# Side-chain edits in a minibinder against a PIN domain-containing protein

The binder covers a mixed surface on its target, a PIN domain-containing protein, where strands, loops and helices bring hydrophobic side chains together with acidic and basic ones. It is a 91-residue minibinder that meets this surface mainly through helices 1 and 4. All structures and binding effects are computed, not measured.

Target sequence: MQPVILDTDVASLSHKRRLPGPLATRLIGRRPLITFVTYGELAKWTEIRHWGTRSRQELADWLSGIAVLPGDEVVAGTWGRLSAAGVQRGRPRPINDMWIAACALTYDLPLATLNIKDYEDFQAHHGLRLLGID

Starting binder sequence: SAIDVEIVIEILRSQFERVAAEAPPNGHGARARALLERFIALLADPNADREEVARVGKELGDALRKFNPSPRGTLFAEQVKRLGKQRAAQN

A model of the two together, with the target as the first chain:
């Protein structure tokens, strides 16, 4: 089964079973993964929204069935190269998008996103593969 | 929160096939593939010798740099070396 990384919005909608059909269809037969960044962003959301015990347990159950790609020194090296390249092109990117892209590039996996434009610079200049809705 | 070894193996195989698809014709591919299979067998074996896991990870990384010296091949080589060290340090 071919792995694919879900960005935070795709992961959130997948957990809620609200992912738009066109993207859900493209994910059929693929093993979904998330990054450590997406894990942290989901955890932040539960705290900001003050989720109760039931909602937290439902998310925990969903997360127990999904692999989380770690951040390590190899991912951090990729992040540094992406960040420097973006600065040099005059197109700095949001920090967490760079971490997600760095994971995808380091593990050489496609990234599923509803916001293709947020990652186009990484695709055009660094070979990031994207799965989205065109 | 540790990734199941089956998923780690899926990722390693996916990365290797992409590295192999773009590698120049150079004769290093057979050794790199044999080392990948050895490394995967060690990762799947809960009783694997910790020093052997690290040694094969390093050998695979070195072989990958020869097989595909591009940025993708170099990055994959760094990953397998790190994974071998990480698994060797666990229990």
């Amino acid at each position: 089964m071919q792995p694919v990384i879900l960005d935070t919005d795709v992961a959130s909608l997948s957990h809620k079973r609200r992912l738009p059909g066109p993207l859900a269809t493209r994910l059929i037969g693929r093993r979904p993964l998330i990054t450590f960044v997406t894990y942290g962003e989901l955890a932040k959301w539960t705290e900001i929204r003050h989720w109760g015990t039931r909602s937290r347990q439902e998310l925990a159950d969903w997360l127990s069935g999904i692999a989380v790609l770690p951040g390590d020194e190899v991912v951090a090296g990729t992040w540094g190269r992406l960040s420097a390249a973006g600065v040099q092109r005059g197109r700095p990117r949001p920090i967490n998008d760079m971490w997600i892209a760095a994971c995808a590039l380091t593990y050489d996996l496609p990234l599923a996103t509803l916001n293709i434009k947020d990652y186009e610079d990484f695709q055009a200049h660094h070979g990031l593969r994207l799965l989205g809705i065109d | 929160s540790a990734i199941d070894v089956e998923i780690v193996i899926e990722i390693l195989r996916s990365q290797f096939e992409r590295v192999a698809a773009e590698a120049p014709p150079n004769g290093h591919g057979a050794r790199a593939r044999a080392l990948l299979e050895r490394f995967i067998a060690l990762l799947a074996d809960p009783n694997a010798d910790r020093e052997e896991v690290a040694r094969v990870g390093k050998e695979l990384g070195d072989a990958l740099r020869k097989f595909n010296p591009s940025p993708r091949g170099t990055l994959f080589a760094e990953q397998v070396k790190r994974l071998g060290k990480q698994r060797a340090a666990q229990n």

Each variant is made from and compared with the current lead, initially the starting design.

## Ile7Lys + Ser14Gln

With Ile7Lys + Ser14Gln, both in helix 1, predicted affinity falls sharply. Binder Ile7 rests against target Arg31 and Ala67, while Ser14 only grazes target Gln2 and Leu109. The variant cannot be placed reliably, so its contacts are unknown. Repulsion between the new lysine and Arg31 is a plausible cause.

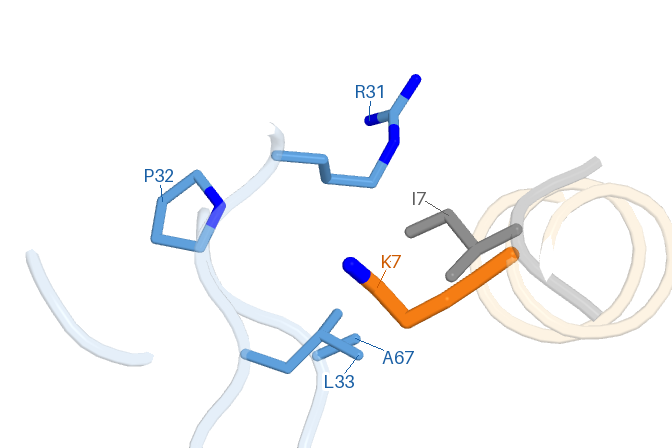
Ile7Lys overlaid on the earlier pose near target Arg31 and Ala67, with the old side chain gray, the new one orange and target residues blue. Throughout, dashed lines are the polar contacts of just the one model drawn; the text follows the consensus of the predictions, so the two can differ.

## Val8Glu + Arg82His

Val8Glu + Arg82His is predicted to bind better and becomes the current lead. In helix 4, His82 keeps the arginine's contacts with target Asp72, Glu73 and Val74 but gives up the salt bridge to Asp72, which appears dispensable. Position 8, in helix 1, has no stable contact before or after. Binder Ile11 gains target Leu109, and Ile3 exchanges target Val68 for Pro70. Neither edit can be credited alone.

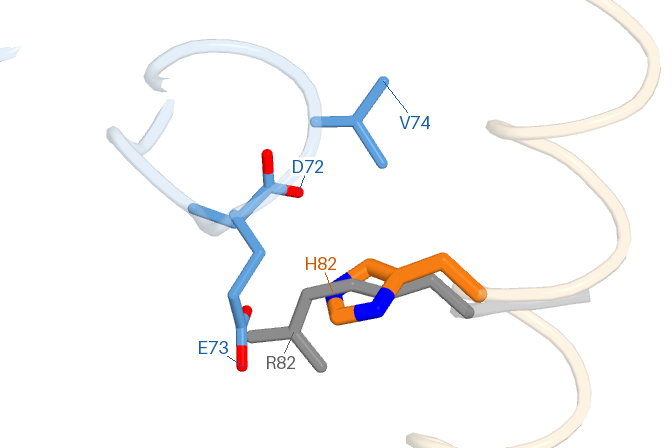
Arg82His beside target Asp72, Glu73 and Val74.

## Arg18Lys + Leu75Asn

Predicted binding is greatly reduced by Arg18Lys + Leu75Asn. In helix 1, Lys18 loses the arginine's salt bridge to target Asp108 yet stays near the like charge of target Arg129. In helix 4, Asn75 replaces leucine's packing against target Thr106 with hydrogen bonds to the backbone of Leu105 and Thr106. These bonds apparently fail to make up for what is lost.

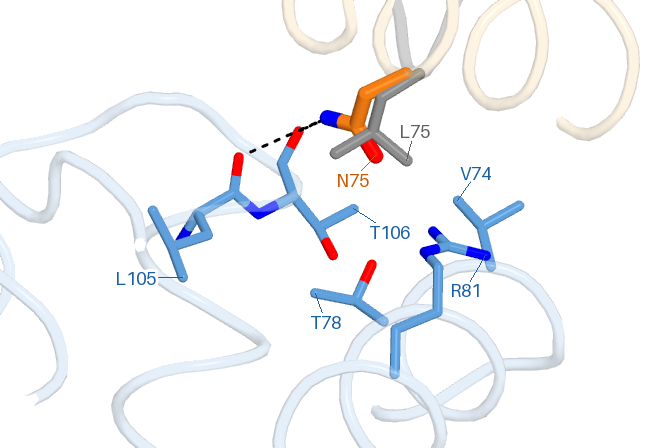
Leu75Asn with target Leu105 and Thr106.

## Glu10Asp + Gln15Val

The helix 1 pair Glu10Asp + Gln15Val makes the design much less likely to bind, by the model. The shorter Asp10 retains the salt bridge to target Arg31 but no longer packs against it. Val15 touches target Asp108, losing glutamine's contact with target Tyr107 and its hydrogen bond to the Thr106 backbone. A valine side chain cannot form that bond, which may explain much of the fall.

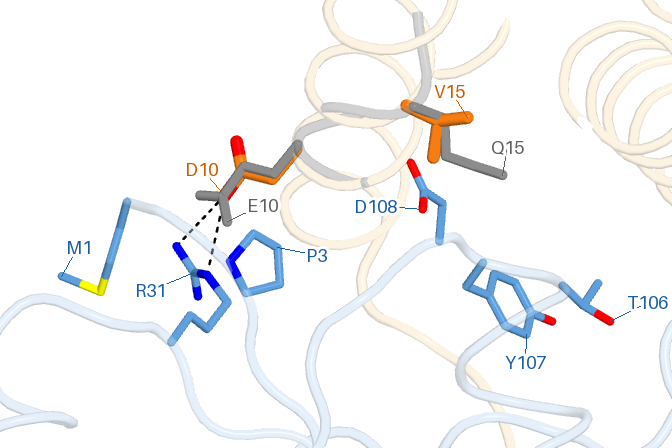
Glu10Asp + Gln15Val near target Arg31, Thr106, Tyr107 and Asp108.

## Arg18Met

Arg18Met alone is predicted to be very harmful. The binder's arginine lies against target Asp108 and Arg129 and forms a salt bridge with the former, whereas the neutral methionine only brushes Asp108. The bridge and packing seem to outweigh any repulsion from Arg129.

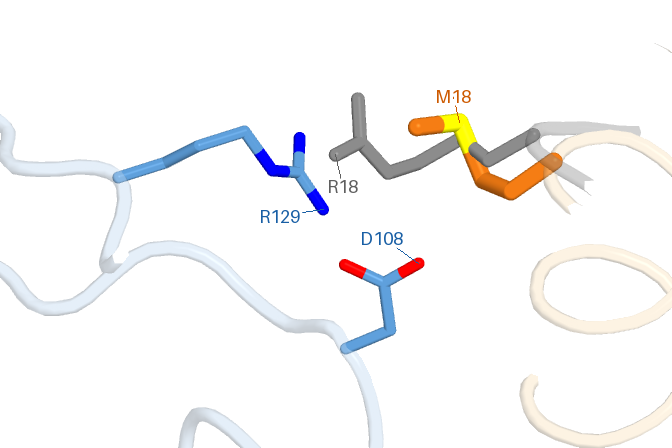
Arg18Met with target Asp108 and Arg129.

## Arg72Asp

Predicted affinity falls steeply with Arg72Asp, in helix 4. Binder Arg72 also forms a salt bridge with target Asp108, but the aspartate makes no lasting contact, and binder Ile11 loses target Pro3. Reversing the charge probably replaces an attraction with a repulsion.

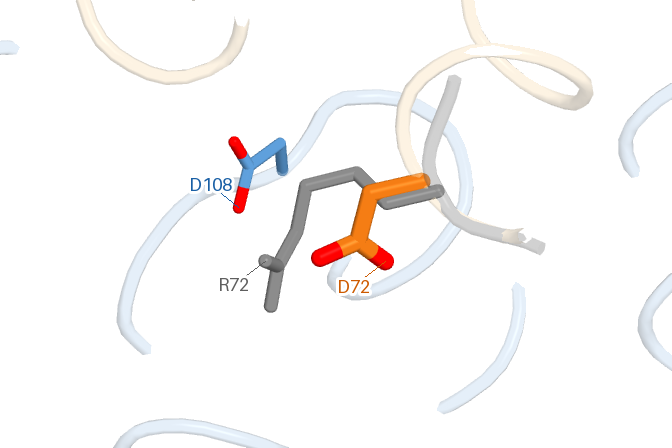
Arg72Asp shown with target Asp108.

## Ser1Gly + Glu10Tyr

Ser1Gly + Glu10Tyr leaves predicted binding about unchanged and is not kept. Unlike the serine, Gly1 in the binder's opening loop forms backbone hydrogen bonds with target Leu63, Ile66 and Val68. Tyr10 leaves target Arg31 for Met1, Gln2 and Pro3, while binder Asp4 takes over the salt bridge. Binder Ile3, Ile7 and Ile11 each lose some packing, so gains and losses may cancel.

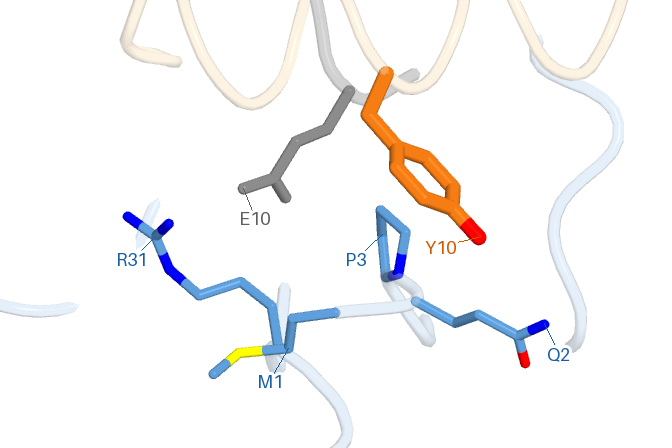
Glu10Tyr among target Met1, Gln2, Pro3 and Arg31.

## Asp4Pro + Ile7Val

With Asp4Pro + Ile7Val, predicted affinity rises, and both edits enter the current lead. Pro4 lightly touches target Ala67, where the aspartate had no stable contact. Val7 preserves isoleucine's contacts with target Arg31 and Ala67, and binder Ile11 gains target Leu33. Proline may stiffen the loop, or the smaller valine may let helix 1 settle closer, but their effects are not separated.

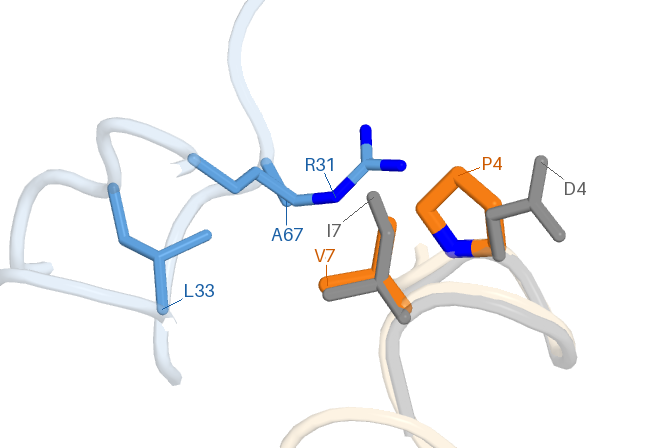
Asp4Pro + Ile7Val near target Arg31, Leu33 and Ala67.

## Gln79Arg

Gln79Arg, in helix 4, is predicted to be helpful and is carried forward. In the preceding lead the glutamine contacts only target Tyr107, whereas arginine spans Thr106 as well. Binder Ile3 gains Tyr107 and Gln15 gains target Asp108, although binder Arg72 loses some packing there. Arg79 forms no salt bridge, so the benefit plausibly comes from its longer reach.

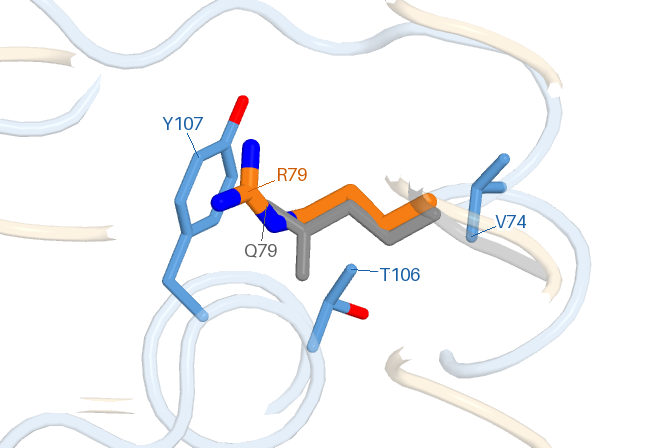
Gln79Arg beside target Val74, Thr106 and Tyr107.

## Val7Thr

Val7Thr is predicted to be harmless but offers no gain, so valine stays. Threonine, similar in shape but more polar, holds target Arg31 and loses Ala67. Elsewhere, binder Glu78 reaches target Val74 and His82 hydrogen-bonds to target Glu73, perhaps compensating.

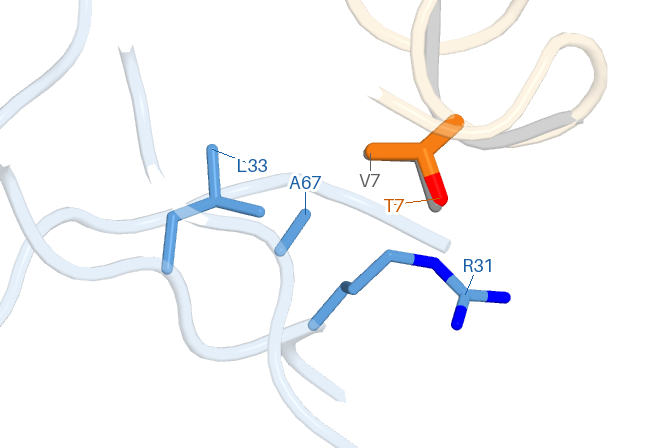
Val7Thr with target Arg31, Leu33 and Ala67.

## Leu75Ile

Predicted affinity holds about level with Leu75Ile, and the current lead stands. Both isomers lie against target Thr106 and no other contact changes, suggesting that either hydrophobic shape fits.

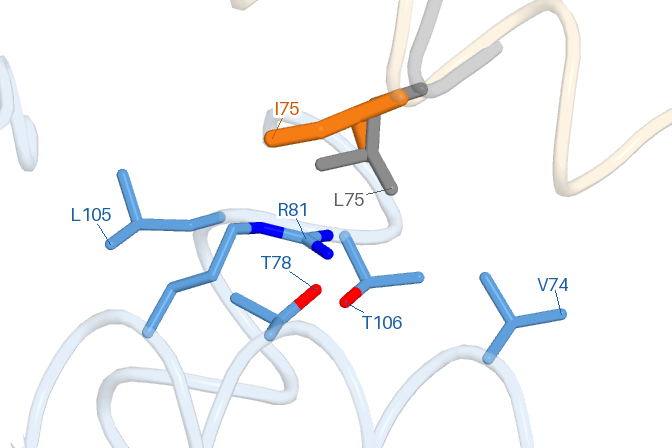
Leu75Ile near target Thr78, Leu105 and Thr106.

## Leu75Ile + Arg79Gln

The variant Leu75Ile + Arg79Gln is predicted to bind worse. Ile75 still meets target Thr106, but Gln79 retreats to target Tyr107 alone, and the contacts that binder Ile3 and Gln15 gained with arginine disappear. Because Leu75Ile is neutral by itself, the loss points to position 79.

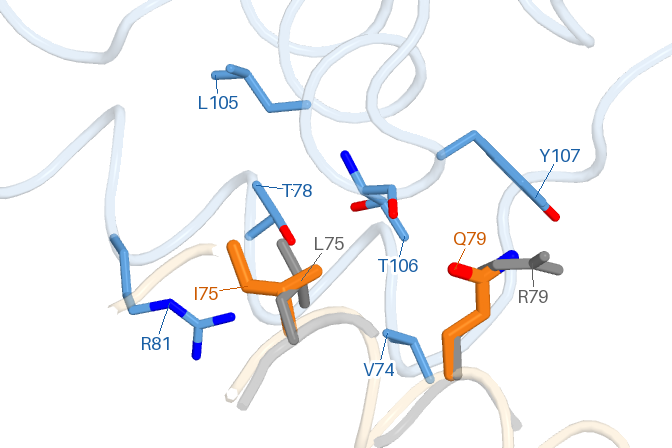
Leu75Ile + Arg79Gln beside target Val74, Thr106 and Tyr107.

## Arg72Tyr + His82Asn

Arg72Tyr + His82Asn strongly reduces predicted binding. Tyr72 only skims target Asp108, with no salt bridge. Asn82 hydrogen-bonds to target Asp72 and keeps Val74, but lacks histidine's packing against Asp72 and Glu73. Binder Arg18 also loses its packing with target Arg129. Either edit could contribute.

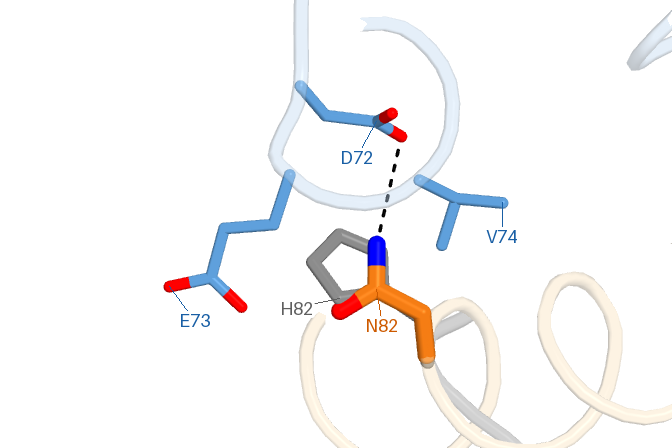
His82Asn with target Asp72, Glu73 and Val74.

## Arg72Tyr + His82Tyr

By the model, Arg72Tyr + His82Tyr is less likely to bind than the current lead. Tyr72 lies against target Asp108, with a hydrogen bond replacing the salt bridge, and Tyr82 covers target Asp72, Glu73 and Val74 as histidine does. Helix 1 loses some packing. The penalty is milder than with Arg72Tyr + His82Asn, suggesting that a ring suits position 82 better than a small amide.

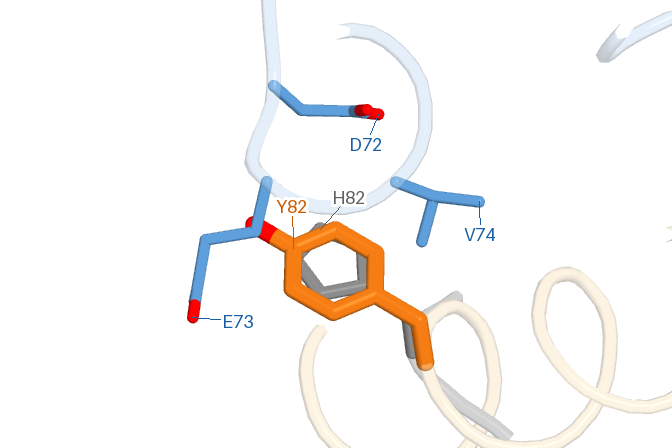
His82Tyr near target Asp72, Glu73 and Val74.

## Ser14Gln + Thr74Lys

Predicted binding is essentially unchanged by Ser14Gln + Thr74Lys, and neither edit is retained. Gln14, like serine, only grazes the target around Pro3, and binder position 74 in helix 4 stays out of contact. This tolerance makes Ile7Lys the likelier cause of the fall with Ile7Lys + Ser14Gln.

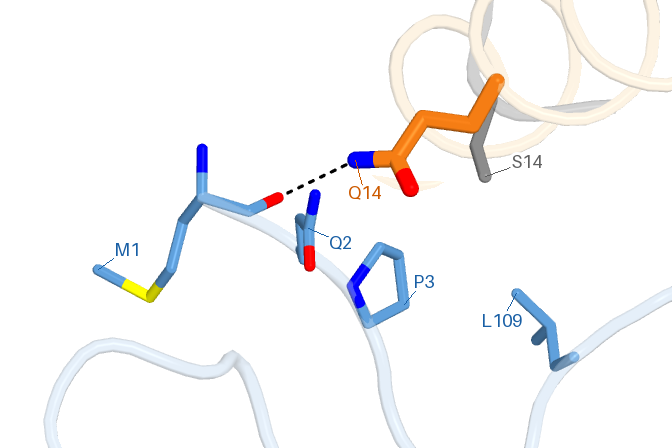
Ser14Gln beside target Gln2, Pro3 and Leu109.

## Ser14Ala + Arg79Ile

Ser14Ala + Arg79Ile is predicted to bind far worse. Ala14 remains marginal near target Pro3, and Ile79 still contacts target Thr106 and Tyr107, so the local contacts explain little. The cost may be indirect, since binder Ile3, Gln15 and His82 lose their packing with target Tyr107, Asp108 and Asp72, respectively.

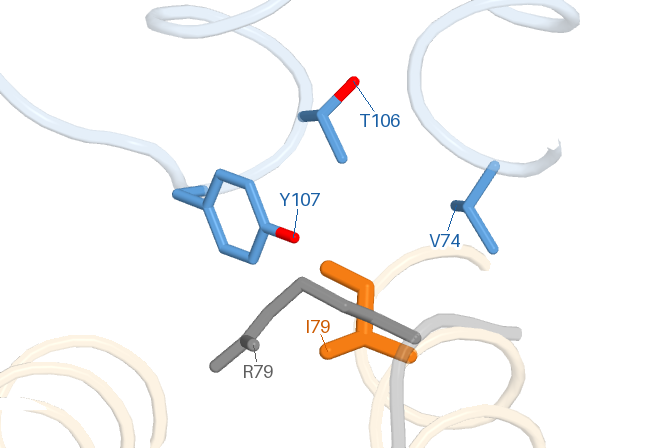
Arg79Ile with target Val74, Thr106 and Tyr107.

## Glu8Ile + Gln15Ile

A large fall in predicted affinity follows Glu8Ile + Gln15Ile. Position 8 loses only a faint contact with target Tyr107. Ile15 keeps glutamine's packing against target Tyr107 and Asp108 but cannot hydrogen-bond to the Thr106 backbone. Binder Arg79 also leaves Thr106, forming a salt bridge with target Asp72. As with valine at 15, the missing hydrogen bond is a likely cause, though neither substitution is tested alone.

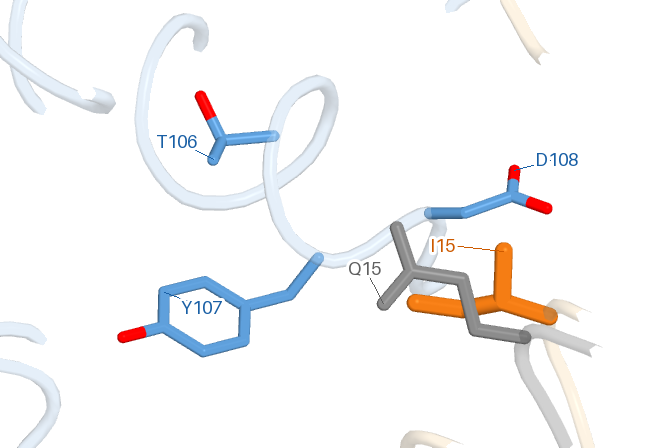
Gln15Ile near target Thr106, Tyr107 and Asp108.

## Ser14Phe + Arg79Ser

Together, Ser14Phe + Arg79Ser are predicted to be very harmful. The bulky Phe14 gains packing with target Gln2, Pro3, Leu109 and Pro110, while the short Ser79 scarcely reaches target Val74 and Thr106 and loses Tyr107. Binder Ile3, Ile11 and Gln15 also shed contacts. Losing arginine probably matters, although phenylalanine may itself displace Ile11 from Leu109.

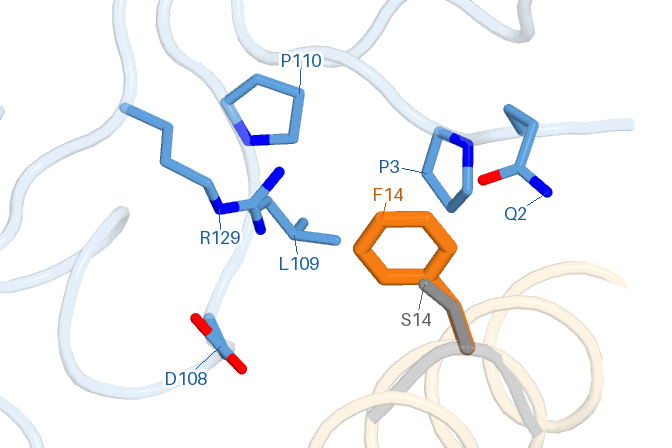
Ser14Phe among target Gln2, Pro3, Leu109 and Pro110.

## Ile3Val + Arg13Glu

Ile3Val + Arg13Glu leaves predicted affinity about the same and is not adopted. In the opening loop, Ile3 sits against target Leu69, Pro70 and Tyr107, whereas Val3 only brushes the target from Ala67 to Pro70. Position 13, in helix 1, makes no stable contact with either charge. Close packing at position 3 appears optional.

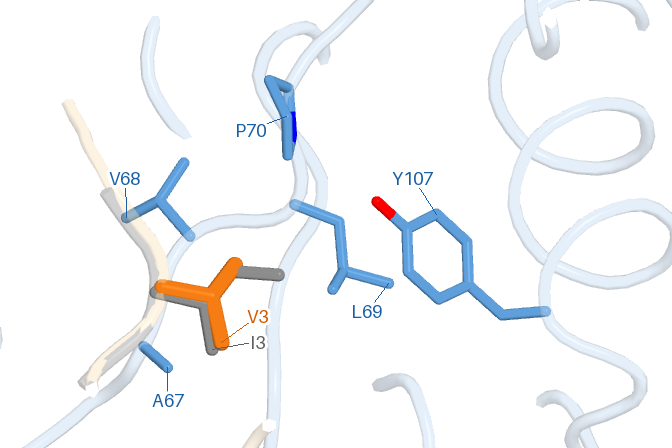
Ile3Val beside target Leu69, Pro70 and Tyr107.

## Asp4Pro + Ile7Val + Val8Glu + Gln79Arg + Arg82His

The best design overall carries these five edits and is predicted to bind far better than the start.

Final binder sequence: SAIPVEVEIEILRSQFERVAAEAPPNGHGARARALLERFIALLADPNADREEVARVGKELGDALRKFNPSPRGTLFAERVKHLGKQRAAQN

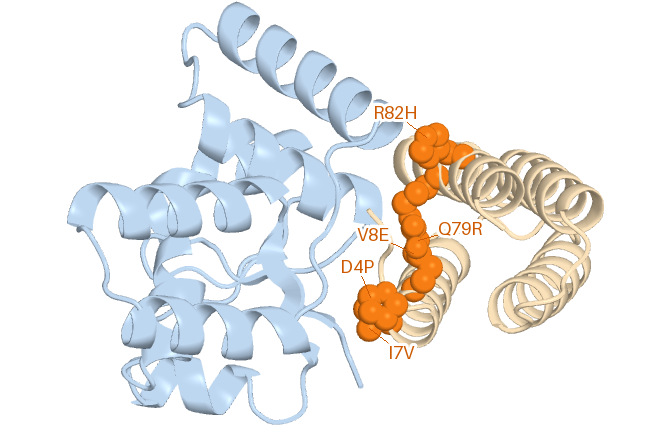
The final complex, with the target pale blue, the binder pale orange and side chains that differ from the start as orange spheres.

The predictions favor a binder built around target Thr106, Tyr107 and Asp108. Arginines at binder positions 18 and 72 form salt bridges with Asp108, glutamine at 15 hydrogen-bonds to the Thr106 backbone, and arginine at 79 lies across Thr106 and Tyr107.

Around this center, the predictions favor leucine or isoleucine at binder position 75, a ring such as histidine at 82, and a small branched residue at 7. Binder Ile11, never itself edited, covers the hydrophobic patch of target Pro3, Leu33, Tyr107 and Leu109, while binder Glu10 pairs with target Arg31. Binder positions 3, 13, 14 and 74 tolerate some change.

The edits to avoid, by the model, are those that replace the arginines at 18, 72 or 79 and, on the evidence of paired edits, those that make position 15 hydrophobic or put a positive charge at 7, beside target Arg31.